# A nanobody against a DUF6916 domain

Our target is a DUF6916 domain-containing protein from Gammaproteobacteria.

Target sequence: MDSYNFRNLTSIIGEKITVTDKQGNQVQLTLSSVTKNKIDGEQWEAFTASYIGSDGFHIPQGTYSFKHELFGEKQLFLVPNSQTSYETVVTRERANLAEA

Starting nanobody, numbered sequentially along the chain: QVQLQESGGGLVQAGGSLRLSCAVSGSVSIIYSTGWYRQAPGKQREFVASILDGGNTFYRDSVKGRFTISRDNAKNTVYLQMNSLKPEDTAVYYCNADIAPLGGTGKAEDYWGQGTQVTVSS

In silico complex, binder last:
């Protein structure tokens, strides 16, 4: 079960997430909201997490390591929406219980 | 050296109010965020409230409407106004901040204060 999920993220809104690039540079983003996407349902887990940063830095689009005590470490594609706002989108097919 | 100093804790009756302060001292380039966490005996540290350098505020659901976080940028000080206090608010309150030190790389570093005790009696 992937711990970077809608329920877990909703429980940590307002908390800081450490975001690390390939060179080891780190910034903190604040999780500001989590919203289920239209495709979310029985076959798909789908949600968007929104993050707020700071005027002191800007993160270009790309894949980064996201860390928090609740979900551990996850590689996620980050899209900037503004100088200080970002989002990640998760869309994944729900596991078939017979294969688990 | 960047340091965080909490003040304003104490003993208060249920329904009462306290105001916590967190002052940032030292050579600071940017304070990205400042916030409060709390830890009661035998429990994990939990998020309470935060304020970002852009002004956005966030609160734990159980404190919304009772606690207000604010910032005085001239003093590099963040306040937590705690109203309608309940016994379950009893904890050590820690100030936490993401700060880029002056003369550094611009990289945010995580800083914690030593904590201030808040005790709410019934």
């Amino acid at each position: 079960m992937d711990s970077y999920n809608f329920r877990n993220l909703t429980s940590i809104i307002g908390e800081k997430i450490t975001v690390t690039d390939k060179q080891g540079n780190q910034v903190q983003l604040t999780l500001s909201s989590v919203t289920k996407n239209k495709i979310d349902g029985e076959q798909w887990e789908a949600f968007t997490a929104s993050y707020i940063g700071s005027d002191g830095f800007h993160i270009p689009q790309g894949t980064y390591s996201f860390k928090h005590e609740l979900f551990g470490e996850k590689q996620l594609f980050l899209v900037p929406n503004s100088q200080t706002s970002y989002e990640t989108v998760v869309t994944r097919e729900r596991a078939n219980l017979a294969e688990a | 050296q960047v340091q965080l100093q909490e003040s304003g804790g104490g003993l208060v009756q249920a329904g009462g109010s306290l105001r916590l302060s967190c002052a940032v001292s030292g050579s600071v380039s940017i304070i990205y965020s400042t916030g409060w966490y709390r830890q009661a005996p035998g429990k994990q540290r939990e998020f309470v409230a935060s304020i970002l350098d852009g002004g956005n505020t966030f609160y734990r659901d159980s404190v919304k409407g009772r606690f207000t976080i604010s910032r005085d940028n001239a003093k590099n000080t963040v306040y937590l106004q705690m109203n309608s206090l309940k016994p379950e608010d009893t904890a050590v309150y820690y100030c936490n901040a993401d700060i880029a030190p002056l003369g550094g790389t611009g990289k945010a570093e995580d800083y914690w204060g030593q904590g201030t005790q808040v005790t709410v009696s019934s």

Nobody has measured binding here; every structure and effect we discuss is a computer prediction.

## Trial 1: Y32->D and K107->F

In the Y32->D, K107->F variant, predicted recognition of the target is better. In CDR1, Y32 lies against the target's loop residues S54 and F57; aspartate gives up F57 but hydrogen-bonds to S54. In CDR3, K107 rests on the target's Q26, whereas phenylalanine lays its ring against N25 and V27. We cannot divide the credit, and both changes enter our working design.

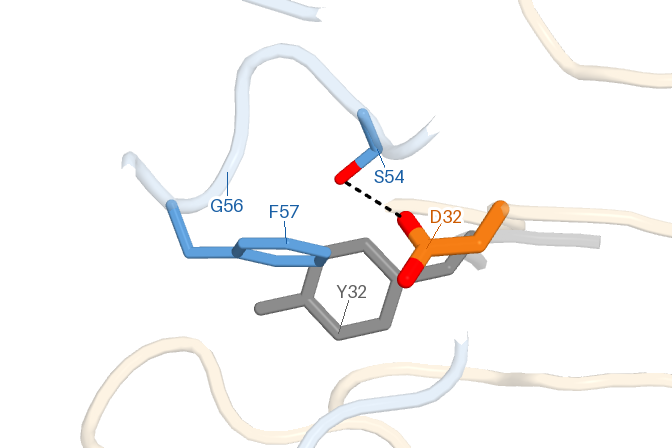
Y32->D beside target S54, G56 and F57, with the old side chain gray, the new one orange and target residues blue. Only one of the repeated predictions is pictured each time, with dashes for its possible hydrogen bonds; the text goes by what most predictions agree on, which may be fewer bonds.

## Trial 2: N56->E and F107->R

With N56->E and F107->R installed, the binder is expected to be inferior to the working design. N56, in CDR2, only grazes the target's I52, while F107 covers N25 and V27. The variant cannot be placed confidently. Putting a charge beside a valine may be costly, but either change could be responsible, and we keep neither.

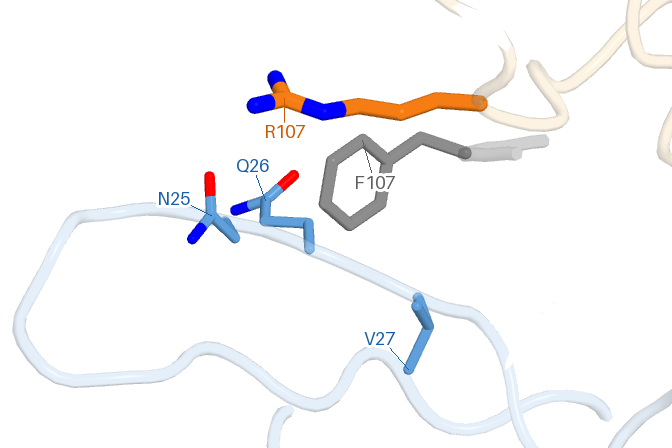
F107->R near target N25, Q26 and V27, with the variant overlaid on the earlier pose.

## Trial 3: I30->R

The I30->R variant's affinity is estimated to be higher than the working design's. The CDR1 isoleucine just brushes the target's G56, and arginine finds no lasting partner, so the contacts don't explain the gain. We carry R30 forward.

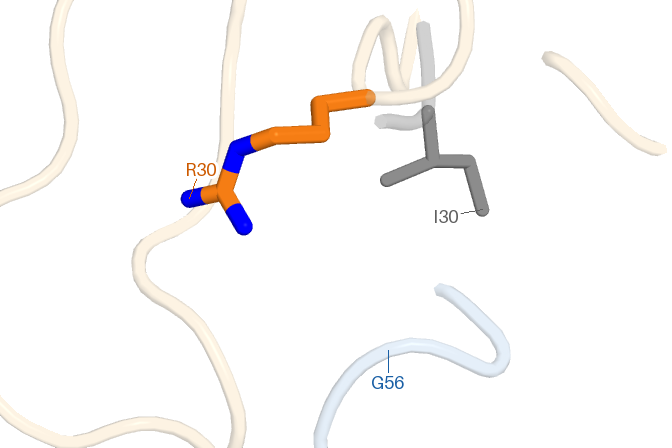
I30->R near target G56.

## Trial 4: L52->V

The L52->V mutant is predicted to bind far less avidly than the working design. L52 reaches from CDR2 onto the target's strand residues T30 and I52. Valine is also hydrophobic, but shorter and branched nearer the backbone, and with it the pose becomes uncertain. Reach seems to matter, so leucine stays.

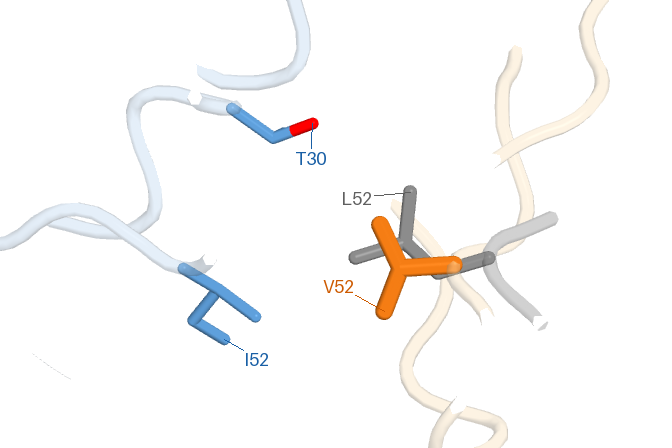
L52->V beside target T30 and I52.

## Trial 5: D98->E

Carrying D98->E, the binder is modelled as binding much worse. D98, in CDR3, sits against the target's K16 and Q28 and makes a salt bridge with that lysine. Glutamate keeps the charge, yet no reliable pose emerges. Perhaps there is no room for its extra methylene. We retain aspartate.

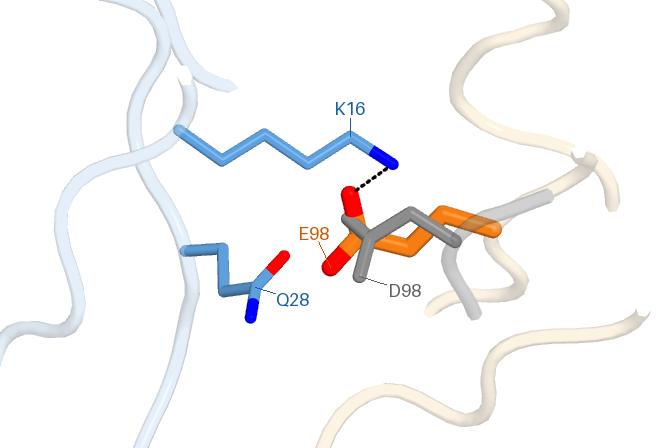
D98->E beside target K16 and Q28.

## Trial 6: D98->G

In the D98->G variant, computed recognition is far poorer. Glycine removes both the carboxylate that pairs with the target's K16 and the atoms that fit against Q28, and the model cannot settle on a placement. The site apparently needs filling, and D98 remains.

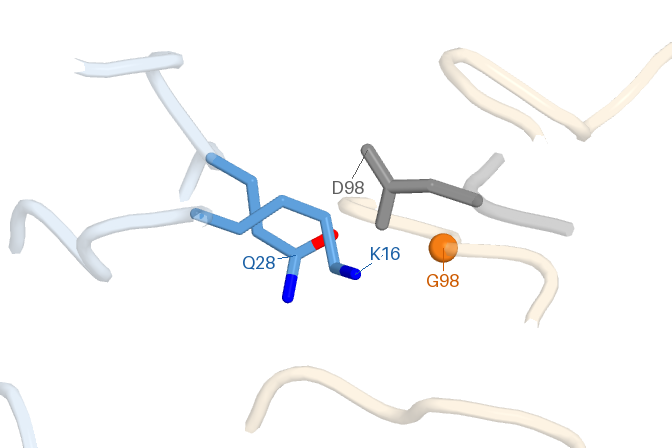
D98->G beside target K16 and Q28.

## Trial 7: F58->L

With F58->L installed, we expect a greatly inferior binder. The F58 ring, in CDR2, spreads across the target's G14, T30 and S32. Glycine has no side chain, so it leaves backbone exposed for a flat ring to lie on. Leucine probably covers this patch poorly, and its pose is unreliable. We keep phenylalanine.

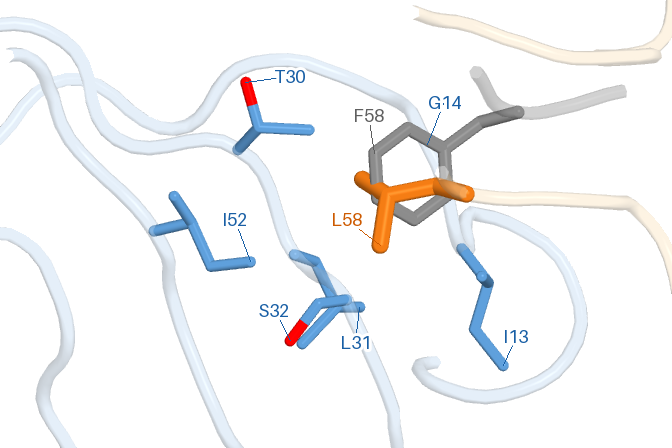
F58->L among target G14, T30, S32 and their neighbours.

## Trial 8: S33->T and D98->G

The S33->T, D98->G variant's estimated affinity is much lower than the working design's. S33, in CDR1, skims the target's K16, the lysine that D98 pairs with. A larger residue at 33 evidently cannot make up for the missing aspartate, and the binder's position is again uncertain. We drop both.

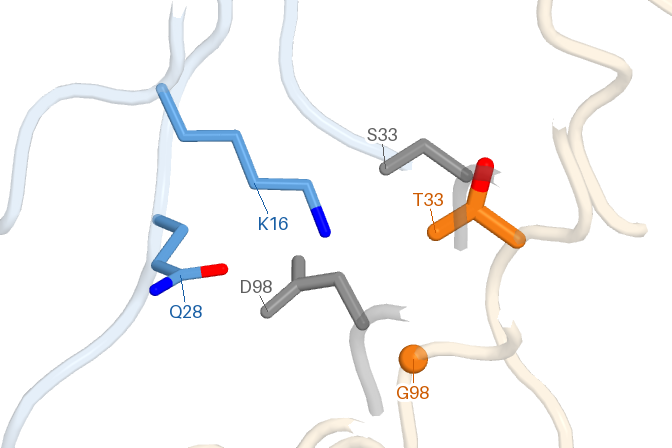
D98->G and S33->T, with target K16 and Q28.

## Trial 9: F58->Y

The F58->Y mutant should, by prediction, bind far less avidly. Tyrosine preserves the ring's contacts with the target's G14, T30 and S32, and even adds I13, so the contacts alone don't account for the loss. Possibly the hydroxyl is crowded or lacks a good partner. F58 stays.

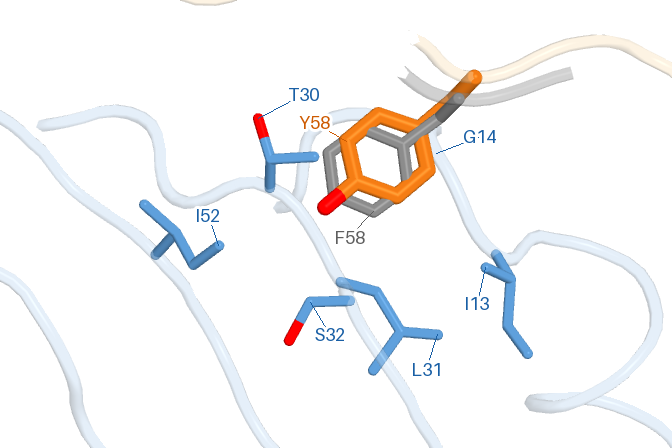
F58->Y among target I13, G14, T30, S32 and their neighbours.

## Trial 10: D98->E and G103->R

Carrying D98->E and G103->R, the binder is predicted to bind much worse. Both sit in CDR3, D98 against the target's K16 and Q28, and G103 at the fringe of G56 and F57. No trustworthy pose results. Glutamate alone already does this, so we learn little about arginine, and take neither.

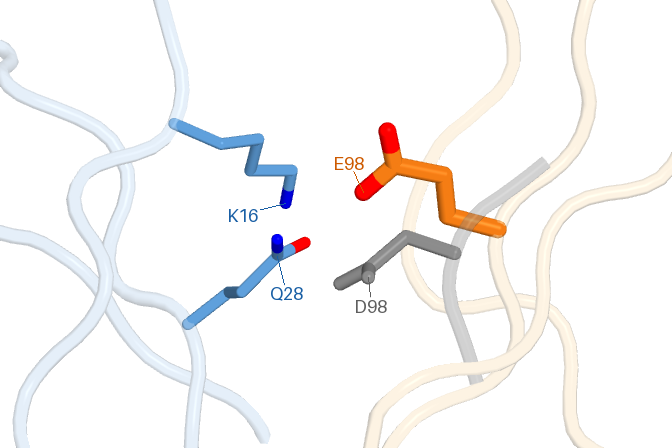
D98->E beside target K16 and Q28.

## Trial 11: N56->G

In the N56->G variant, modelled recognition is far poorer. The binder's asparagine has only a glancing contact with the target's I52, and glycine has no persistent one. That seems too little to explain the drop; glycine might instead loosen CDR2 between L52 and F58. We leave N56 in place.

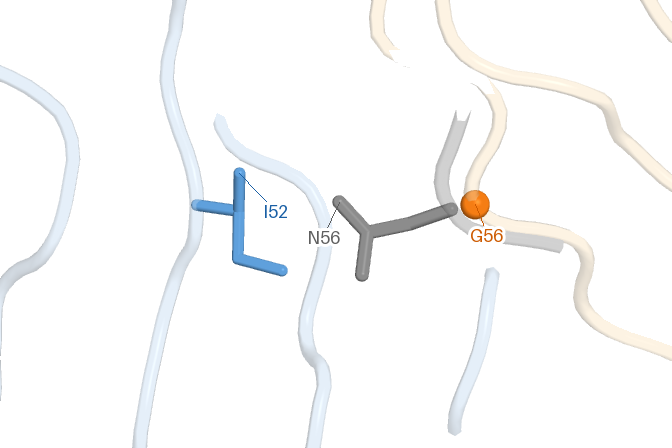
N56->G near target I52.

## Trial 12: D98->N

With D98->N installed, the binder is expected to be much inferior. Asparagine is about the size of aspartate, but its neutral amide cannot form a salt bridge with the target's K16, and confidence in the pose is lost. Taken with glutamate and glycine, this suggests that both length and the carboxylate matter. We keep D98.

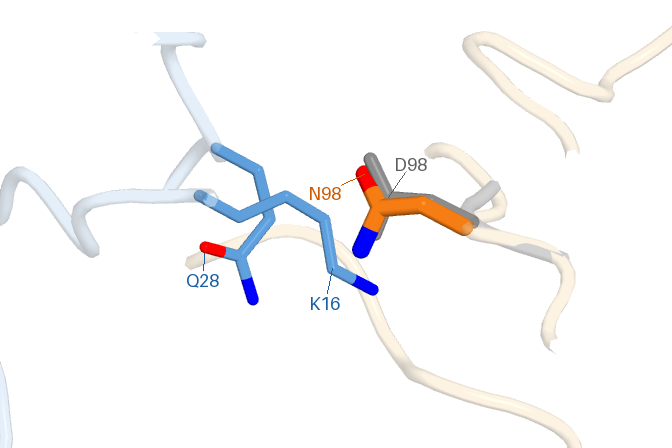
D98->N beside target K16 and Q28, with the variant overlaid on the earlier pose.

## Trial 13: D32->A

The D32->A variant's affinity is estimated to be far higher than the working design's. Aspartate presses on the target's S54 and hydrogen-bonds to it, while alanine hardly reaches it. But notice the binder's D53, in CDR2: it regains the hydrogen bond to S54 it had at the start. A small, neutral residue may spare D53 a like-charged competitor. A32 joins the working design.

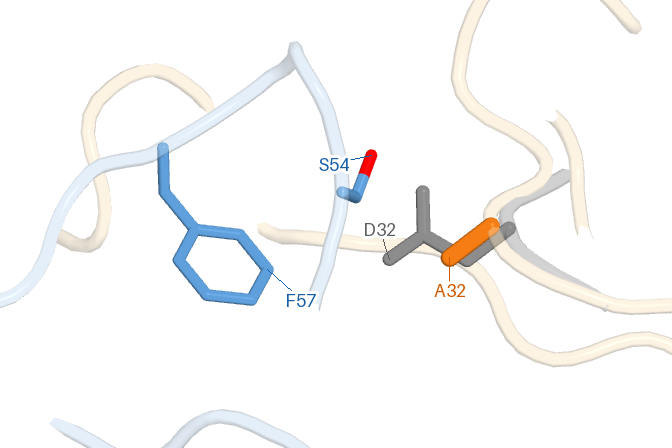
D32->A beside target S54 and F57.

## Trial 14: D98->G

On this new background, the D98->G mutant is predicted to bind far less avidly. D98 now nestles against the target's K16 and Q28 without a salt bridge; glycine loses Q28 and only brushes K16. The aspartate's fit therefore seems valuable in itself, and we retain it.

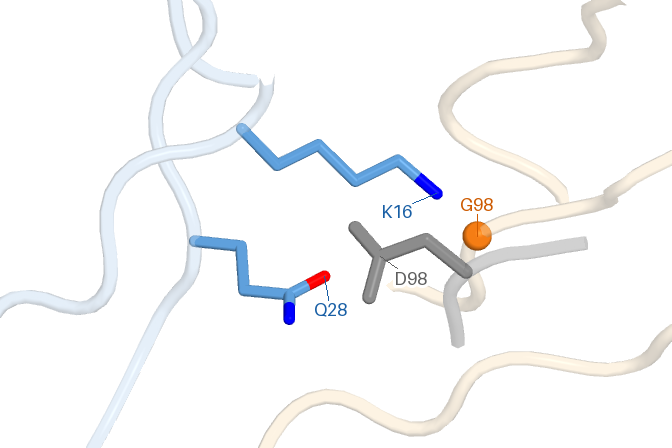
D98->G beside target K16 and Q28.

## Trial 15: G103->V

Carrying G103->V, the binder is computed to bind much worse. In the working design, the backbone of G103 hydrogen-bonds to that of the target's G56. Valine has no stable contact, and although the binder's A108 picks up packing on Q26, that does not compensate. This CDR3 turn may need a shape that a branched residue resists. Glycine stays.

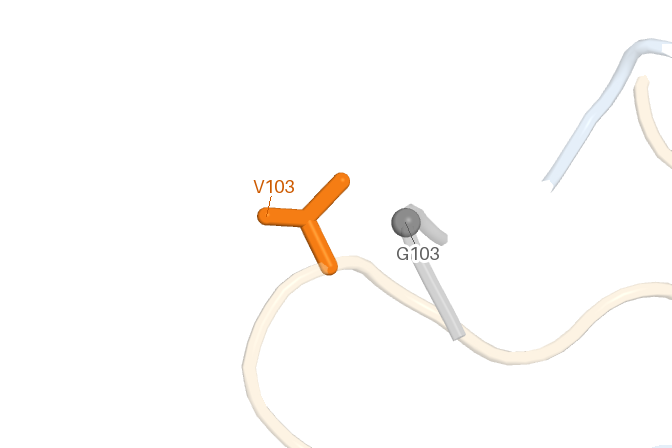
G103->V, with the old binder overlaid on the new pose and no target residue close enough to draw.

## Trial 16: G106->T

In the G106->T variant, predicted recognition is far poorer. The backbone of G106, in CDR3, hydrogen-bonds to the target's N25 and to the backbone of Q26. Threonine merely skims them, and the bond from G103 to the target's G56 goes too. The binder's D98 recovers its K16 salt bridge and A100 meets the target's G56, but the backbone bonds apparently count for more. We keep G106.

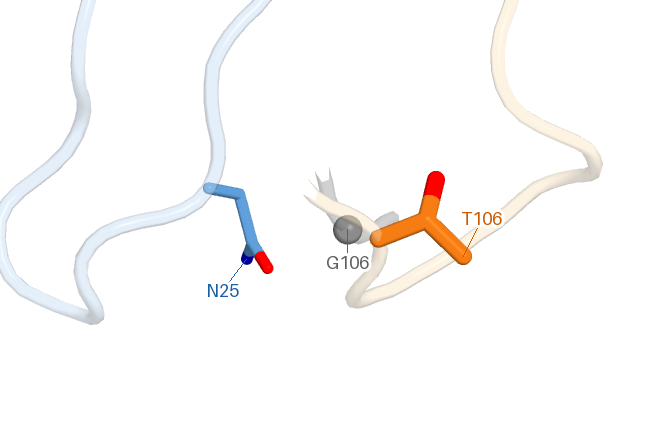
G106->T near target N25.

## Trial 17: A32->G and D98->G

With A32->G and D98->G installed, the binder is expected to be greatly inferior. We remove a methyl near the target's S54 along with the aspartate against K16 and Q28, leaving no dependable pose. D98->G is costly alone, so we cannot judge glycine at 32. Neither is kept.

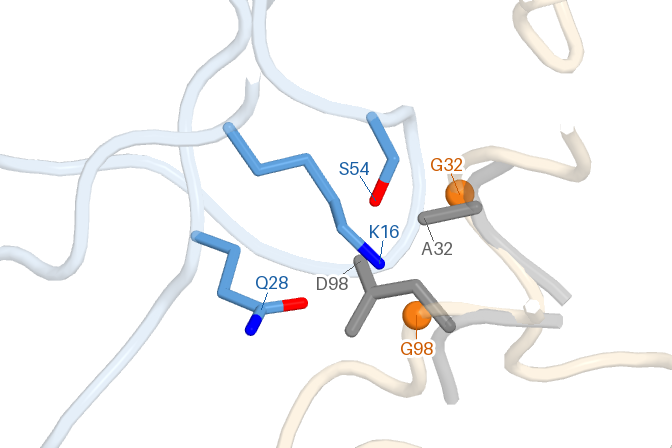
D98->G and A32->G, with target K16, Q28 and S54.

## Trial 18: S33->T and P101->T

The S33->T, P101->T variant's estimated affinity is much lower than the working design's. T33 packs against the target's K16, which serine only grazes, but T101 loses proline's contact with V27, and the binder shifts. Its S50 gains a hydrogen bond to the target's G14 backbone, F58 reaches I13, and D98 bridges to K16.

Meanwhile, CDR3 loses the packing of A100 on the target's F57 and the hydrogen bonds from G103 to G56 and from G106 to N25. Proline may brace this loop, though neither change is tested alone. We discard both.

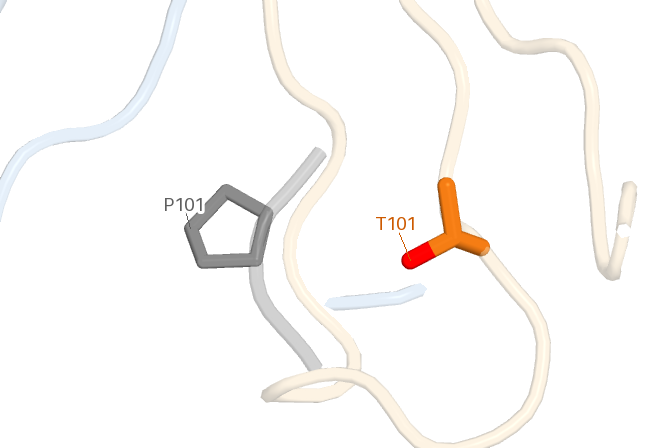
P101->T, with the old binder overlaid on the new pose and no target residue close enough to draw.

## What this target wants

Our best design comes from trial 13 and carries I30->R, Y32->A and K107->F. It is predicted to bind far better than the starting nanobody, with a confidently modelled interface.

Final sequence: QVQLQESGGGLVQAGGSLRLSCAVSGSVSRIASTGWYRQAPGKQREFVASILDGGNTFYRDSVKGRFTISRDNAKNTVYLQMNSLKPEDTAVYYCNADIAPLGGTGFAEDYWGQGTQVTVSS

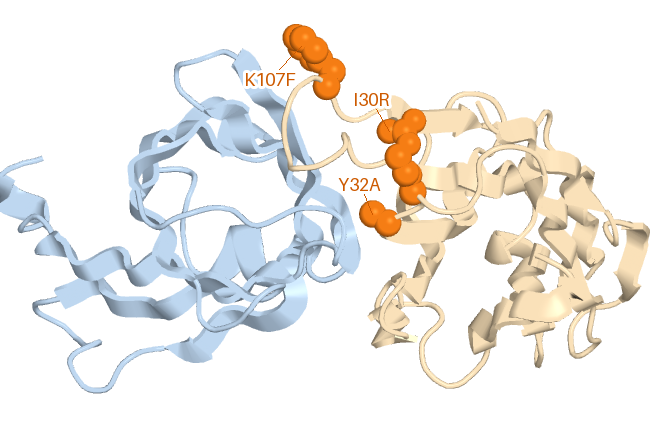
The whole final complex, with the target pale blue, the binder pale orange and side chains that differ from the start as orange spheres.

The predictions favor hydrophobic side chains of the right shape on the target's strands: the binder's L52 on T30 and I52, F58 across G14, T30 and S32, and framework F47 on G14 and E15. Around the target's K16, they favor aspartate at binder position 98, accompanied by a hydrogen bond from N96 and a salt bridge from D110.

They also favor a CDR3 that binds through its backbone, with G103 bonded to the target's G56, G106 to N25 and Q26, and A108 to Q26. Alongside, the binder's A100 rests on F57, P101 and A108 on V27, and F107 now on Q26. Near the target's S54, they prefer alanine to aspartate at binder position 32, with D53 supplying the hydrogen bond. R30 and N56 are favored for reasons the contacts leave open.

Finally, the predictions argue against branched side chains at binder positions 103 and 106, against glycine at 56 or 98, and against even the conservative swaps L52->V, F58->L, F58->Y, D98->E and D98->N.